Fitting a minibinder to an AraC effector-binding domain

How can a small protein cover a groove lined with aromatic and aliphatic side chains while also accommodating the polar groups scattered among them? Burying a greasy surface is generally favorable, but burying a charge or a hydrogen-bonding group without a partner is costly. The site in question belongs to an AraC effector-binding domain-containing protein from Bacillota, and the binder has 70 residues. All structures and binding effects here are predicted by computer, and none has been measured.

The target sequence is MDVSYKKQSLTFIGYHTFIDPQKGYEECPAFWEQGYRQRFAHLYNTMTPENALEQAMLDNHIGAYGICLMKDGKLDYWIAGLYSGGEVPSGLEILEVPESIFAMFTTQGPLPDSLQSLNTEIYEKWLPSEGLKHGAMRDMIIEVYSDQDPASPAYECAIWMPVLKGAQL

The starting binder sequence is DDDELLFLLMLLMMIMMMIMMAYMRRRRRGEEDDKKRSFKVAGHKFEYRVKDDKLYFKFPDGKETIFDLS

In silico complex, binder last:
């Protein structure tokens, strides 16, 4: 995995739900399936938006980011894109992430193996060592999906995590 | 531990995205892929297969749920 550090603010647009962590194995797949049927299926099969929601989904690339936040003992799960400044139709919400330093982890390879390996390396190796030095905050994790074929050996994805200290420890 | 649970749920979220994206791409190209596939989260095995616009999703306790993708 490659690691880099970048200070940035982020404005996301998307939809979200609060997941009980003890039911996450059931609630996370259900959330994705409901979102697919309600928001993604028509748009991503046709690439022709038919309403304001689908237009915003397309314009903001909603689906390119998955965001997991810890809030009040629950996981706030977002399926999102970067906000492009347009109207926010009913059914979508804004998430503001104030300026923070992000550790950015990148990998290449087909899903699910490349992602599973990246996740394991961050949790088992990076967090207990370099993560301590950088002050990894672990209250937010951002997953970044590329618009490539996920079965491709060239598929790229990323995980972003806020830290207290960038490259200049 | 809370950090481990967060990473496990994040991994599950990305795998669900992968399943949906792969299905949508194959559907647009008129391709079929009905192979059984598996992945693990914290040592717990999940299995899935997409066939006839349905996602057959099997949890580690053996429960199977069918999601309609059509």

The binder lays a methionine-rich helix along the site, with its strands making further contacts alongside. Each trial makes one mutation in the parent, meaning the best binder so far, and is judged against that parent.

What does His44Phe do, on the binder's second strand, where the histidine has no steady contact with the target? It is predicted to be severely damaging. The variant cannot be placed on the target with confidence, so contacts offer no explanation, and the starting design remains the parent.

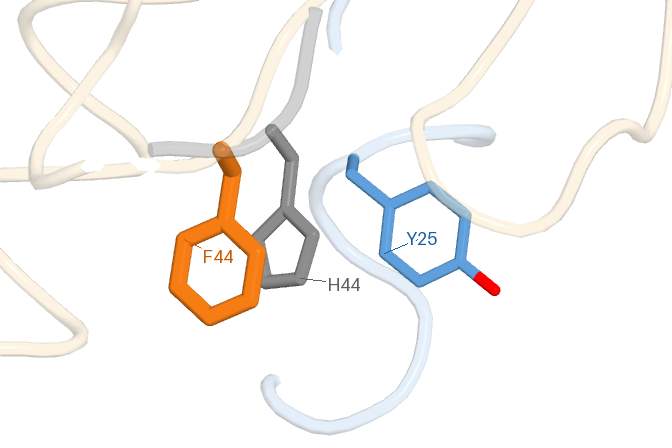
His44Phe near target Tyr25, with the old side chain in gray, the new one in orange and target residues in blue. Throughout, dashed lines are the polar contacts of just the one model drawn; the description keeps to bonds found in a majority of the models.

How does Val41Phe fare on the first strand, where the valine likewise lacks a lasting target contact? Predicted binding is reduced. Again no reliable pose emerges. The larger ring may disturb the binder's own packing, though that is only a guess.

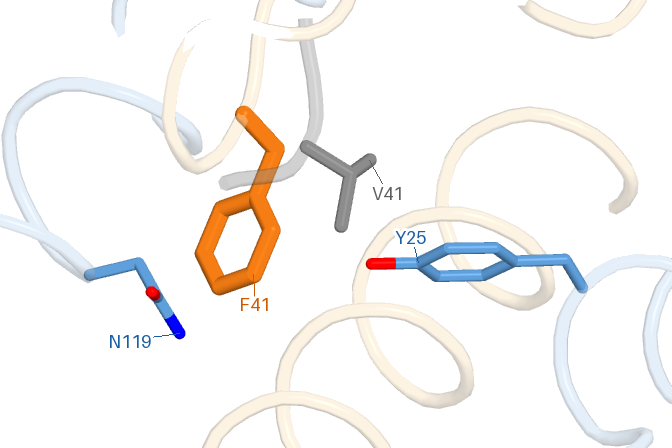
Val41Phe with target Tyr25 and Asn119, the variant laid onto the earlier design's pose.

Binder Met14, on the helix, rests against target Leu115, Glu143, Tyr145 and Cys157. What follows from Met14Arg? The mutation is expected to hurt, and the binding arrangement becomes uncertain. Although the glutamate offers an opposite charge, the surroundings are probably too nonpolar for arginine.

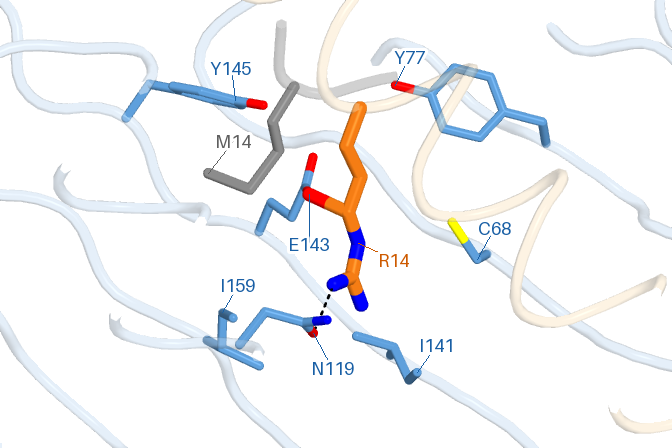
Met14Arg among target residues including Asn119, Glu143 and Tyr145.

Farther along the helix, binder Arg27 only grazes target Tyr36 and Asn45. Does Arg27Lys make a difference? Predicted binding is essentially unchanged, and the parent stays. Lysine lies against Asn45, and one long, positive side chain seems to serve as well as another at this edge.

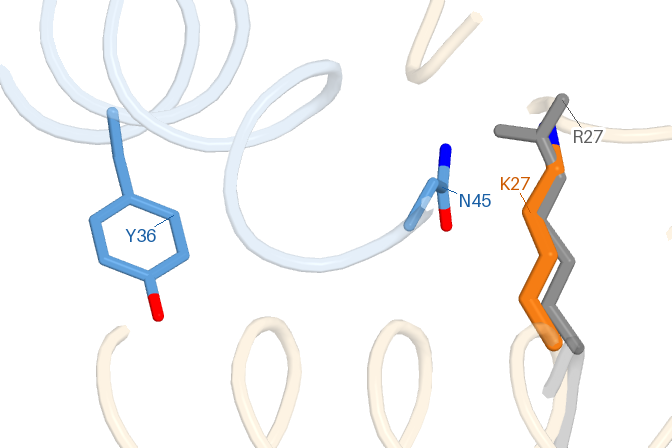
Arg27Lys beside target Tyr36 and Asn45.

What about Met10Phe, where the helix meets the target's strand residues Ile141, Glu143 and Ile159? The variant is predicted to bind far more weakly. No trustworthy pose is found. Both side chains are hydrophobic, so shape is the likelier cause: methionine can bend into a space that a rigid ring may not fit.

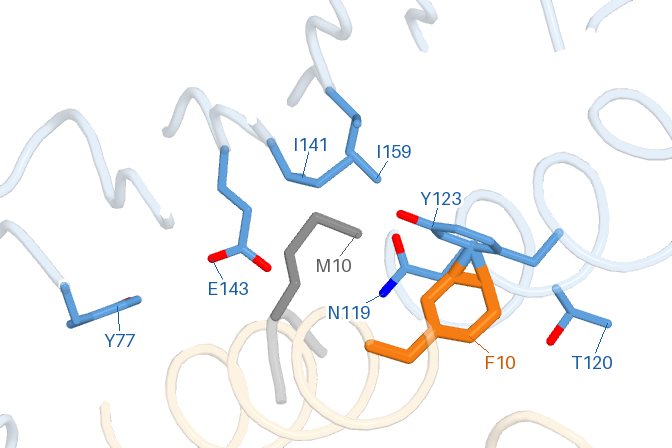
Met10Phe among target residues including Ile141, Glu143 and Ile159.

On the binder's third strand, Phe59 leans on target Tyr25. What is the effect of Phe59His? It is predicted to be tolerated, without displacing the parent. Histidine forms a hydrogen bond to the Tyr25 backbone, which may make up for the loss of hydrophobic packing.

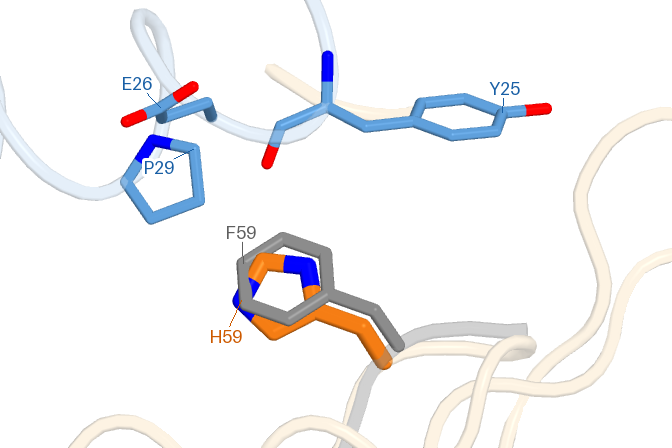
Phe59His with target Tyr25, Glu26 and Pro29.

Midway along the helix, binder Met17 contacts target Trp32 and Tyr145. How does Met17His compare? Predicted binding is improved, and this variant becomes the parent. Histidine keeps both aromatic neighbors, adds packing against target Gly63 and Ile79, and hydrogen-bonds to the Gly63 backbone and to Tyr77. A ring that pairs with polar groups while still packing probably suits this pocket better than methionine does. The binder also shifts, gaining contacts with target Phe40 and Pro150 and losing the salt bridge from its Asp3 to target Arg138.

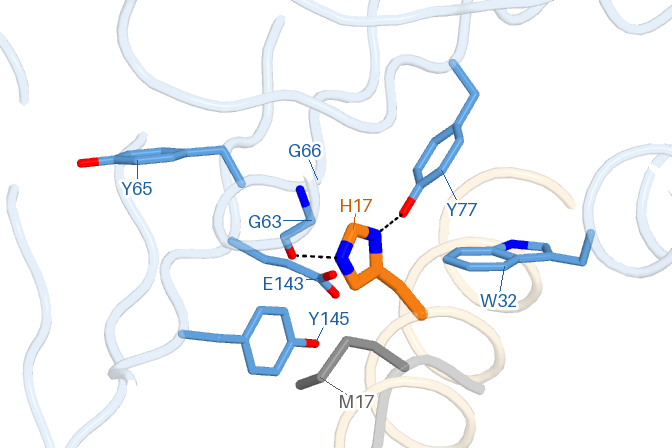
Met17His with target residues including Trp32, Gly63, Tyr77 and Tyr145.

In this parent, binder Met13 sits among target Cys28, Phe31, Trp32 and Tyr77. What happens with Met13Trp? Predicted binding falls sharply, and the model no longer settles on a dependable pose. The pocket is rich in aromatic rings, but it seems not to accommodate another in place of a slender methionine.

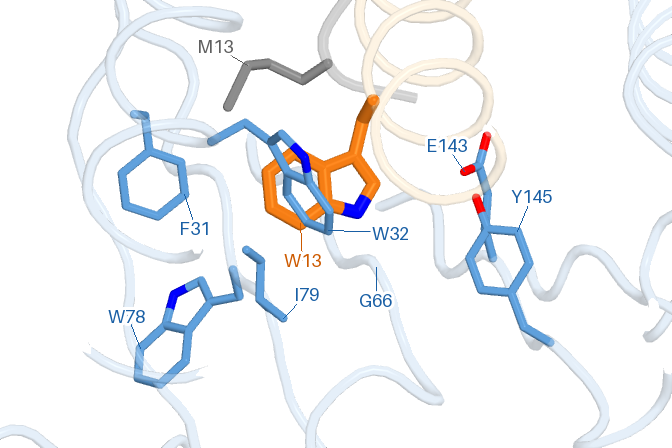
Met13Trp with target residues including Phe31, Trp32 and Ile79.

Asp61, in a binder loop, just brushes target Tyr25. Where does Asp61Phe lead? It is predicted to be damaging. The phenylalanine makes no steady target contact, so the mutation may simply expose a greasy ring where the loop had a well-solvated charge.

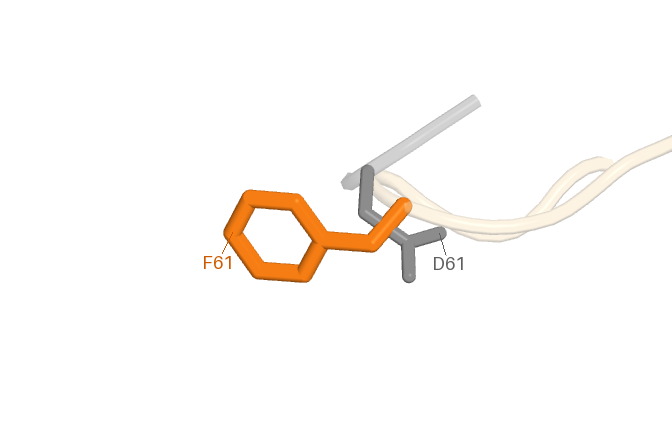
Asp61Phe, with the old binder laid onto the new pose and no target residue close enough to draw.

On the fourth strand, binder Asp68 makes glancing contact with target Glu33 and Arg37. What does the extra methylene of Asp68Glu bring? The variant is predicted to bind more weakly. Glutamate reaches the target's Arg37, and binder Arg29 gains a salt bridge to target Asp149. These look favorable, so the contacts leave the loss unexplained.

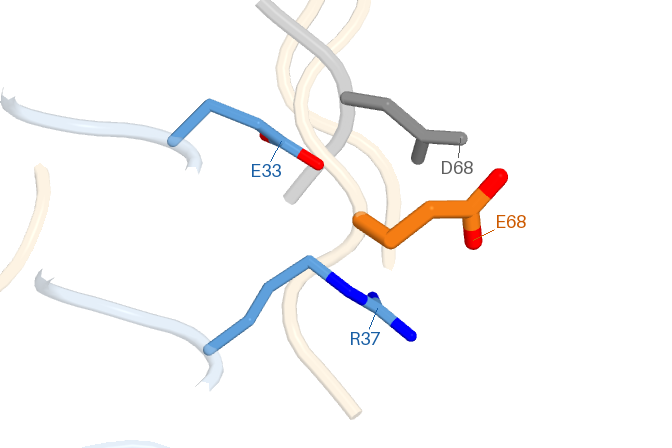
Asp68Glu beside target Glu33 and Arg37.

Binder Arg25, late in the helix, touches target Pro150 and forms a salt bridge with Asp147. What is the result of Arg25Trp? It is predicted to be strongly advantageous, and it joins His17 in a new parent. Tryptophan spreads across the target loop formed by Asp147, Gln148, Asp149 and Pro150. Its broad face plausibly gains more from covering the loop than arginine does from an exposed ion pair. Elsewhere, binder Tyr23 now meets target Tyr36, and binder Ala42 makes a backbone hydrogen bond to target Glu124.

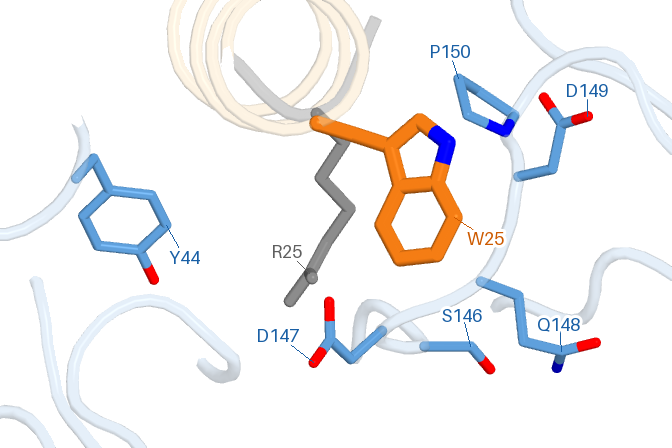
Arg25Trp against the target loop from Ser146 to Pro150, with target Tyr44 also drawn.

Binder Met14 now contacts target Leu115, Asn119 and Glu143 and has a backbone hydrogen bond to Tyr145. How does Met14Arg behave in this setting? Predicted binding is greatly reduced. This time there is a pose to inspect: arginine touches target Cys68, forms a salt bridge with Glu143 and hydrogen-bonds to Asn119, but it leaves Leu115. Both trials suggest that polar partners do not repay the cost of burying this charge and giving up methionine's packing.

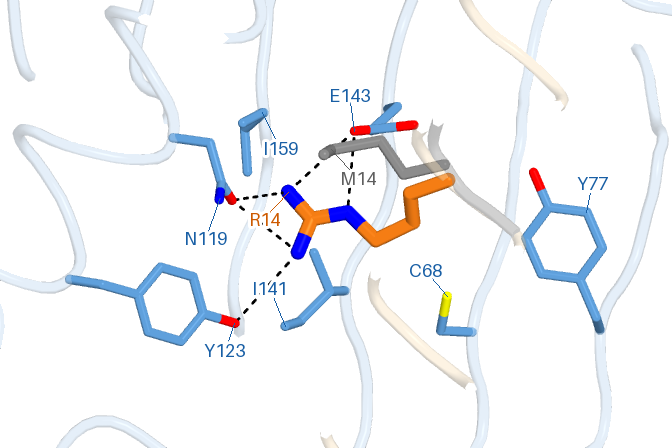
Met14Arg with target residues including Cys68, Asn119 and Glu143.

Early in the helix, binder Leu8 rests on target Tyr25. What comes of Leu8Phe? It is expected to hurt badly. Phenylalanine still touches Tyr25, while the backbone hydrogen bond between binder Ala42 and target Glu124 disappears. The ring may nudge the binder out of position, but so small a change in contacts hardly explains the size of the loss.

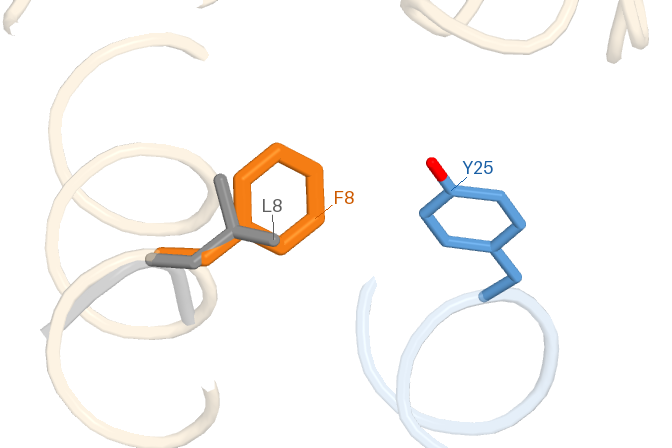
Leu8Phe beside target Tyr25.

Binder Phe59 also still lies against target Tyr25. What does Phe59Asp do there? The variant is predicted to bind much more weakly. Aspartate scarcely reaches the tyrosine, and binder Leu6, Met10 and Met13 each lose a contact. Since histidine is tolerated in the earlier parent, the position seems to accept some polarity in a ring but not a short, charged side chain.

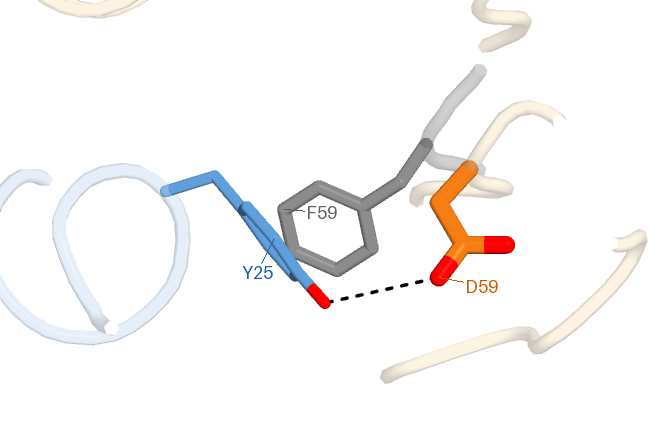
Phe59Asp near target Tyr25, the old binder laid onto the new pose.

Binder Leu5, near the start of the helix, touches target Pro21. How does Leu5Lys turn out? Predicted binding stays about level, and the parent is kept. Lysine maintains the proline contact and adds a hydrogen bond to target Gln22. At this rim, its hydrocarbon stem can probably stand in for leucine while its charge remains near water.

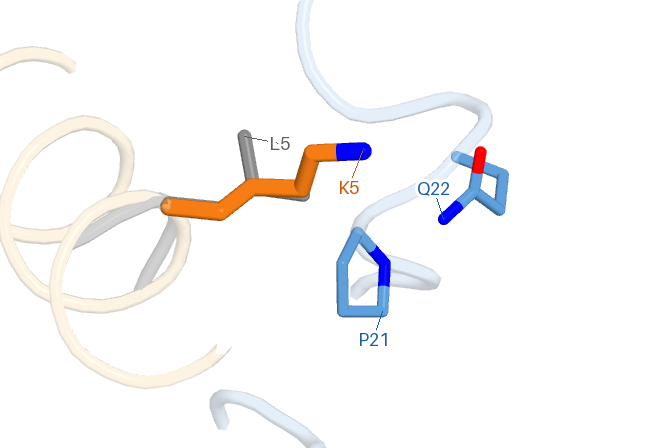
Leu5Lys with target Pro21 and Gln22.

Next door, binder Leu6 nestles against target Met70, Gly73, Lys74 and Leu75. Does Leu6Met alter the picture? It is predicted to be tolerated but offers no clear gain, so leucine stays. Methionine keeps those neighbors and also reaches target Pro21, suggesting that either medium-sized hydrophobic side chain fits.

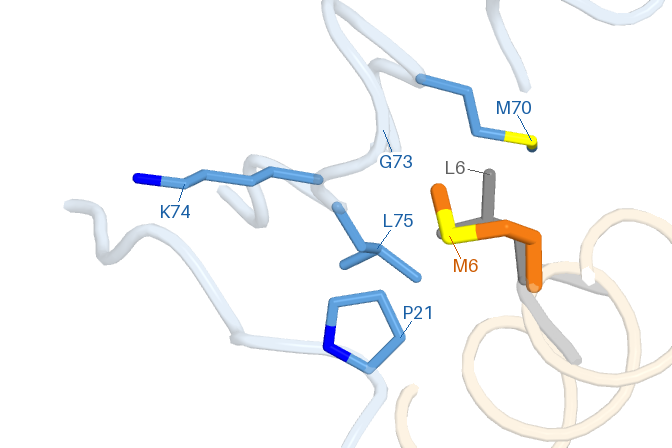
Leu6Met among target Pro21, Met70, Gly73, Lys74 and Leu75.

Binder Met13 still occupies the pocket of target Cys28, Phe31, Trp32 and Tyr77. What happens with Met13Tyr? Predicted binding is reduced. Tyrosine keeps Cys28 but turns toward target Ile19, Pro21, Gly24 and Leu75, hydrogen-bonding to the backbones of Pro21 and Gly24. As with tryptophan, the ring appears to fit methionine's pocket poorly, and the new bonds seem not to compensate for leaving its aromatic walls.

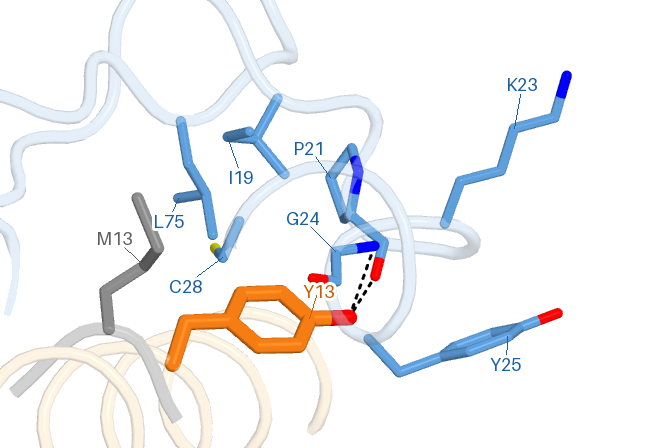
Met13Tyr with target residues including Ile19, Pro21, Gly24, Cys28 and Leu75.

Roughly a helical turn away, binder Met16 covers target Cys28, Pro29 and Trp32. What is the effect of Met16Arg? It is predicted to be highly damaging. The binder adopts a different pose, with arginine against target Trp32 and Tyr145 and hydrogen-bonded to the Gly63 backbone. The original nonpolar patch offers a charge no partner, which may drive the rearrangement.

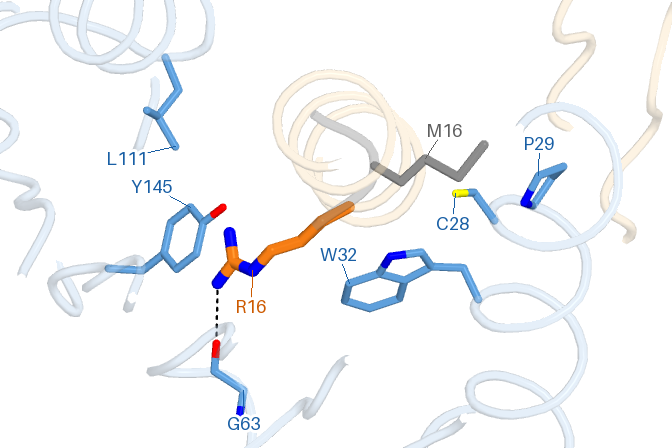
Met16Arg with target residues including Cys28, Pro29, Trp32, Gly63 and Tyr145.

Binder Arg26, on the helix, only skims target Pro150. What does the charge reversal Arg26Glu do? Predicted binding drops steeply. Glutamate has no steady target contact, and binder Met18, Met21 and Ala22 lose their respective contacts with target Tyr145, Gly63 and Pro150. Repulsion from the target's Asp147 and Asp149 may loosen this end of the helix.

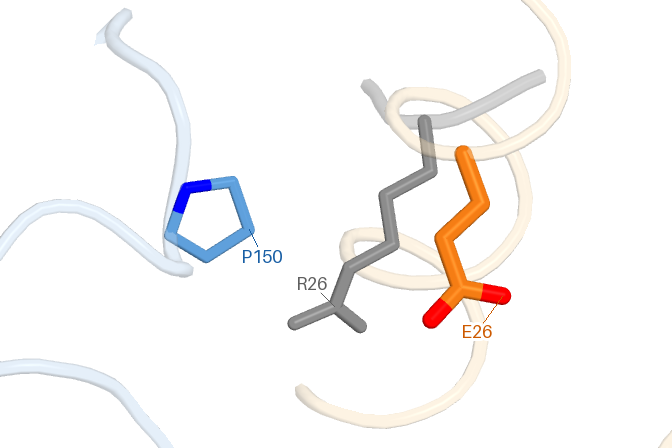
Arg26Glu near target Pro150.

The best design overall therefore carries Met17His+Arg25Trp. It is predicted to bind far more tightly than the starting design, and its interface is modelled with confidence.

Its sequence is DDDELLFLLMLLMMIMHMIMMAYMWRRRRGEEDDKKRSFKVAGHKFEYRVKDDKLYFKFPDGKETIFDLS

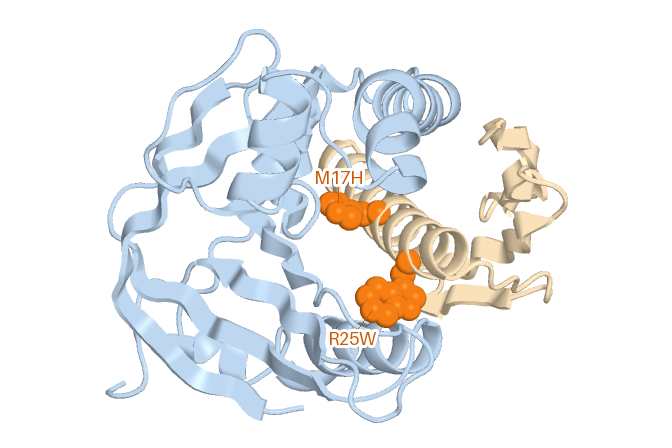
The whole final complex, with the target in pale blue, the binder in pale orange and side chains that differ from the start as orange spheres.

What, then, does this target want? The predictions favor a helix with flexible, nonpolar side chains at binder positions 10, 13, 14 and 16, where methionine outperforms every replacement tried. At binder position 17 they favor histidine, which packs among target Trp32, Ile79 and Tyr145 while hydrogen-bonding to Gly63 and Tyr77. At binder position 25 they favor a broad aromatic face over the target loop from Asp147 to Pro150. Target Tyr25 is best met by leucine at binder position 8 and a ring at 59. There is more freedom at the edges, where binder position 5 accepts lysine, 6 methionine and 27 lysine.

The predictions argue against large rings at binder positions 8, 10 and 13, arginine at 14 and 16, acidic residues at 26 and 59, and a longer acid at 68. They also disfavor phenylalanine at 41, 44 and 61, positions with little target contact when tested. Added hydrogen bonds and salt bridges do not ensure tighter predicted binding, and here they appear most useful when the surrounding packing is preserved.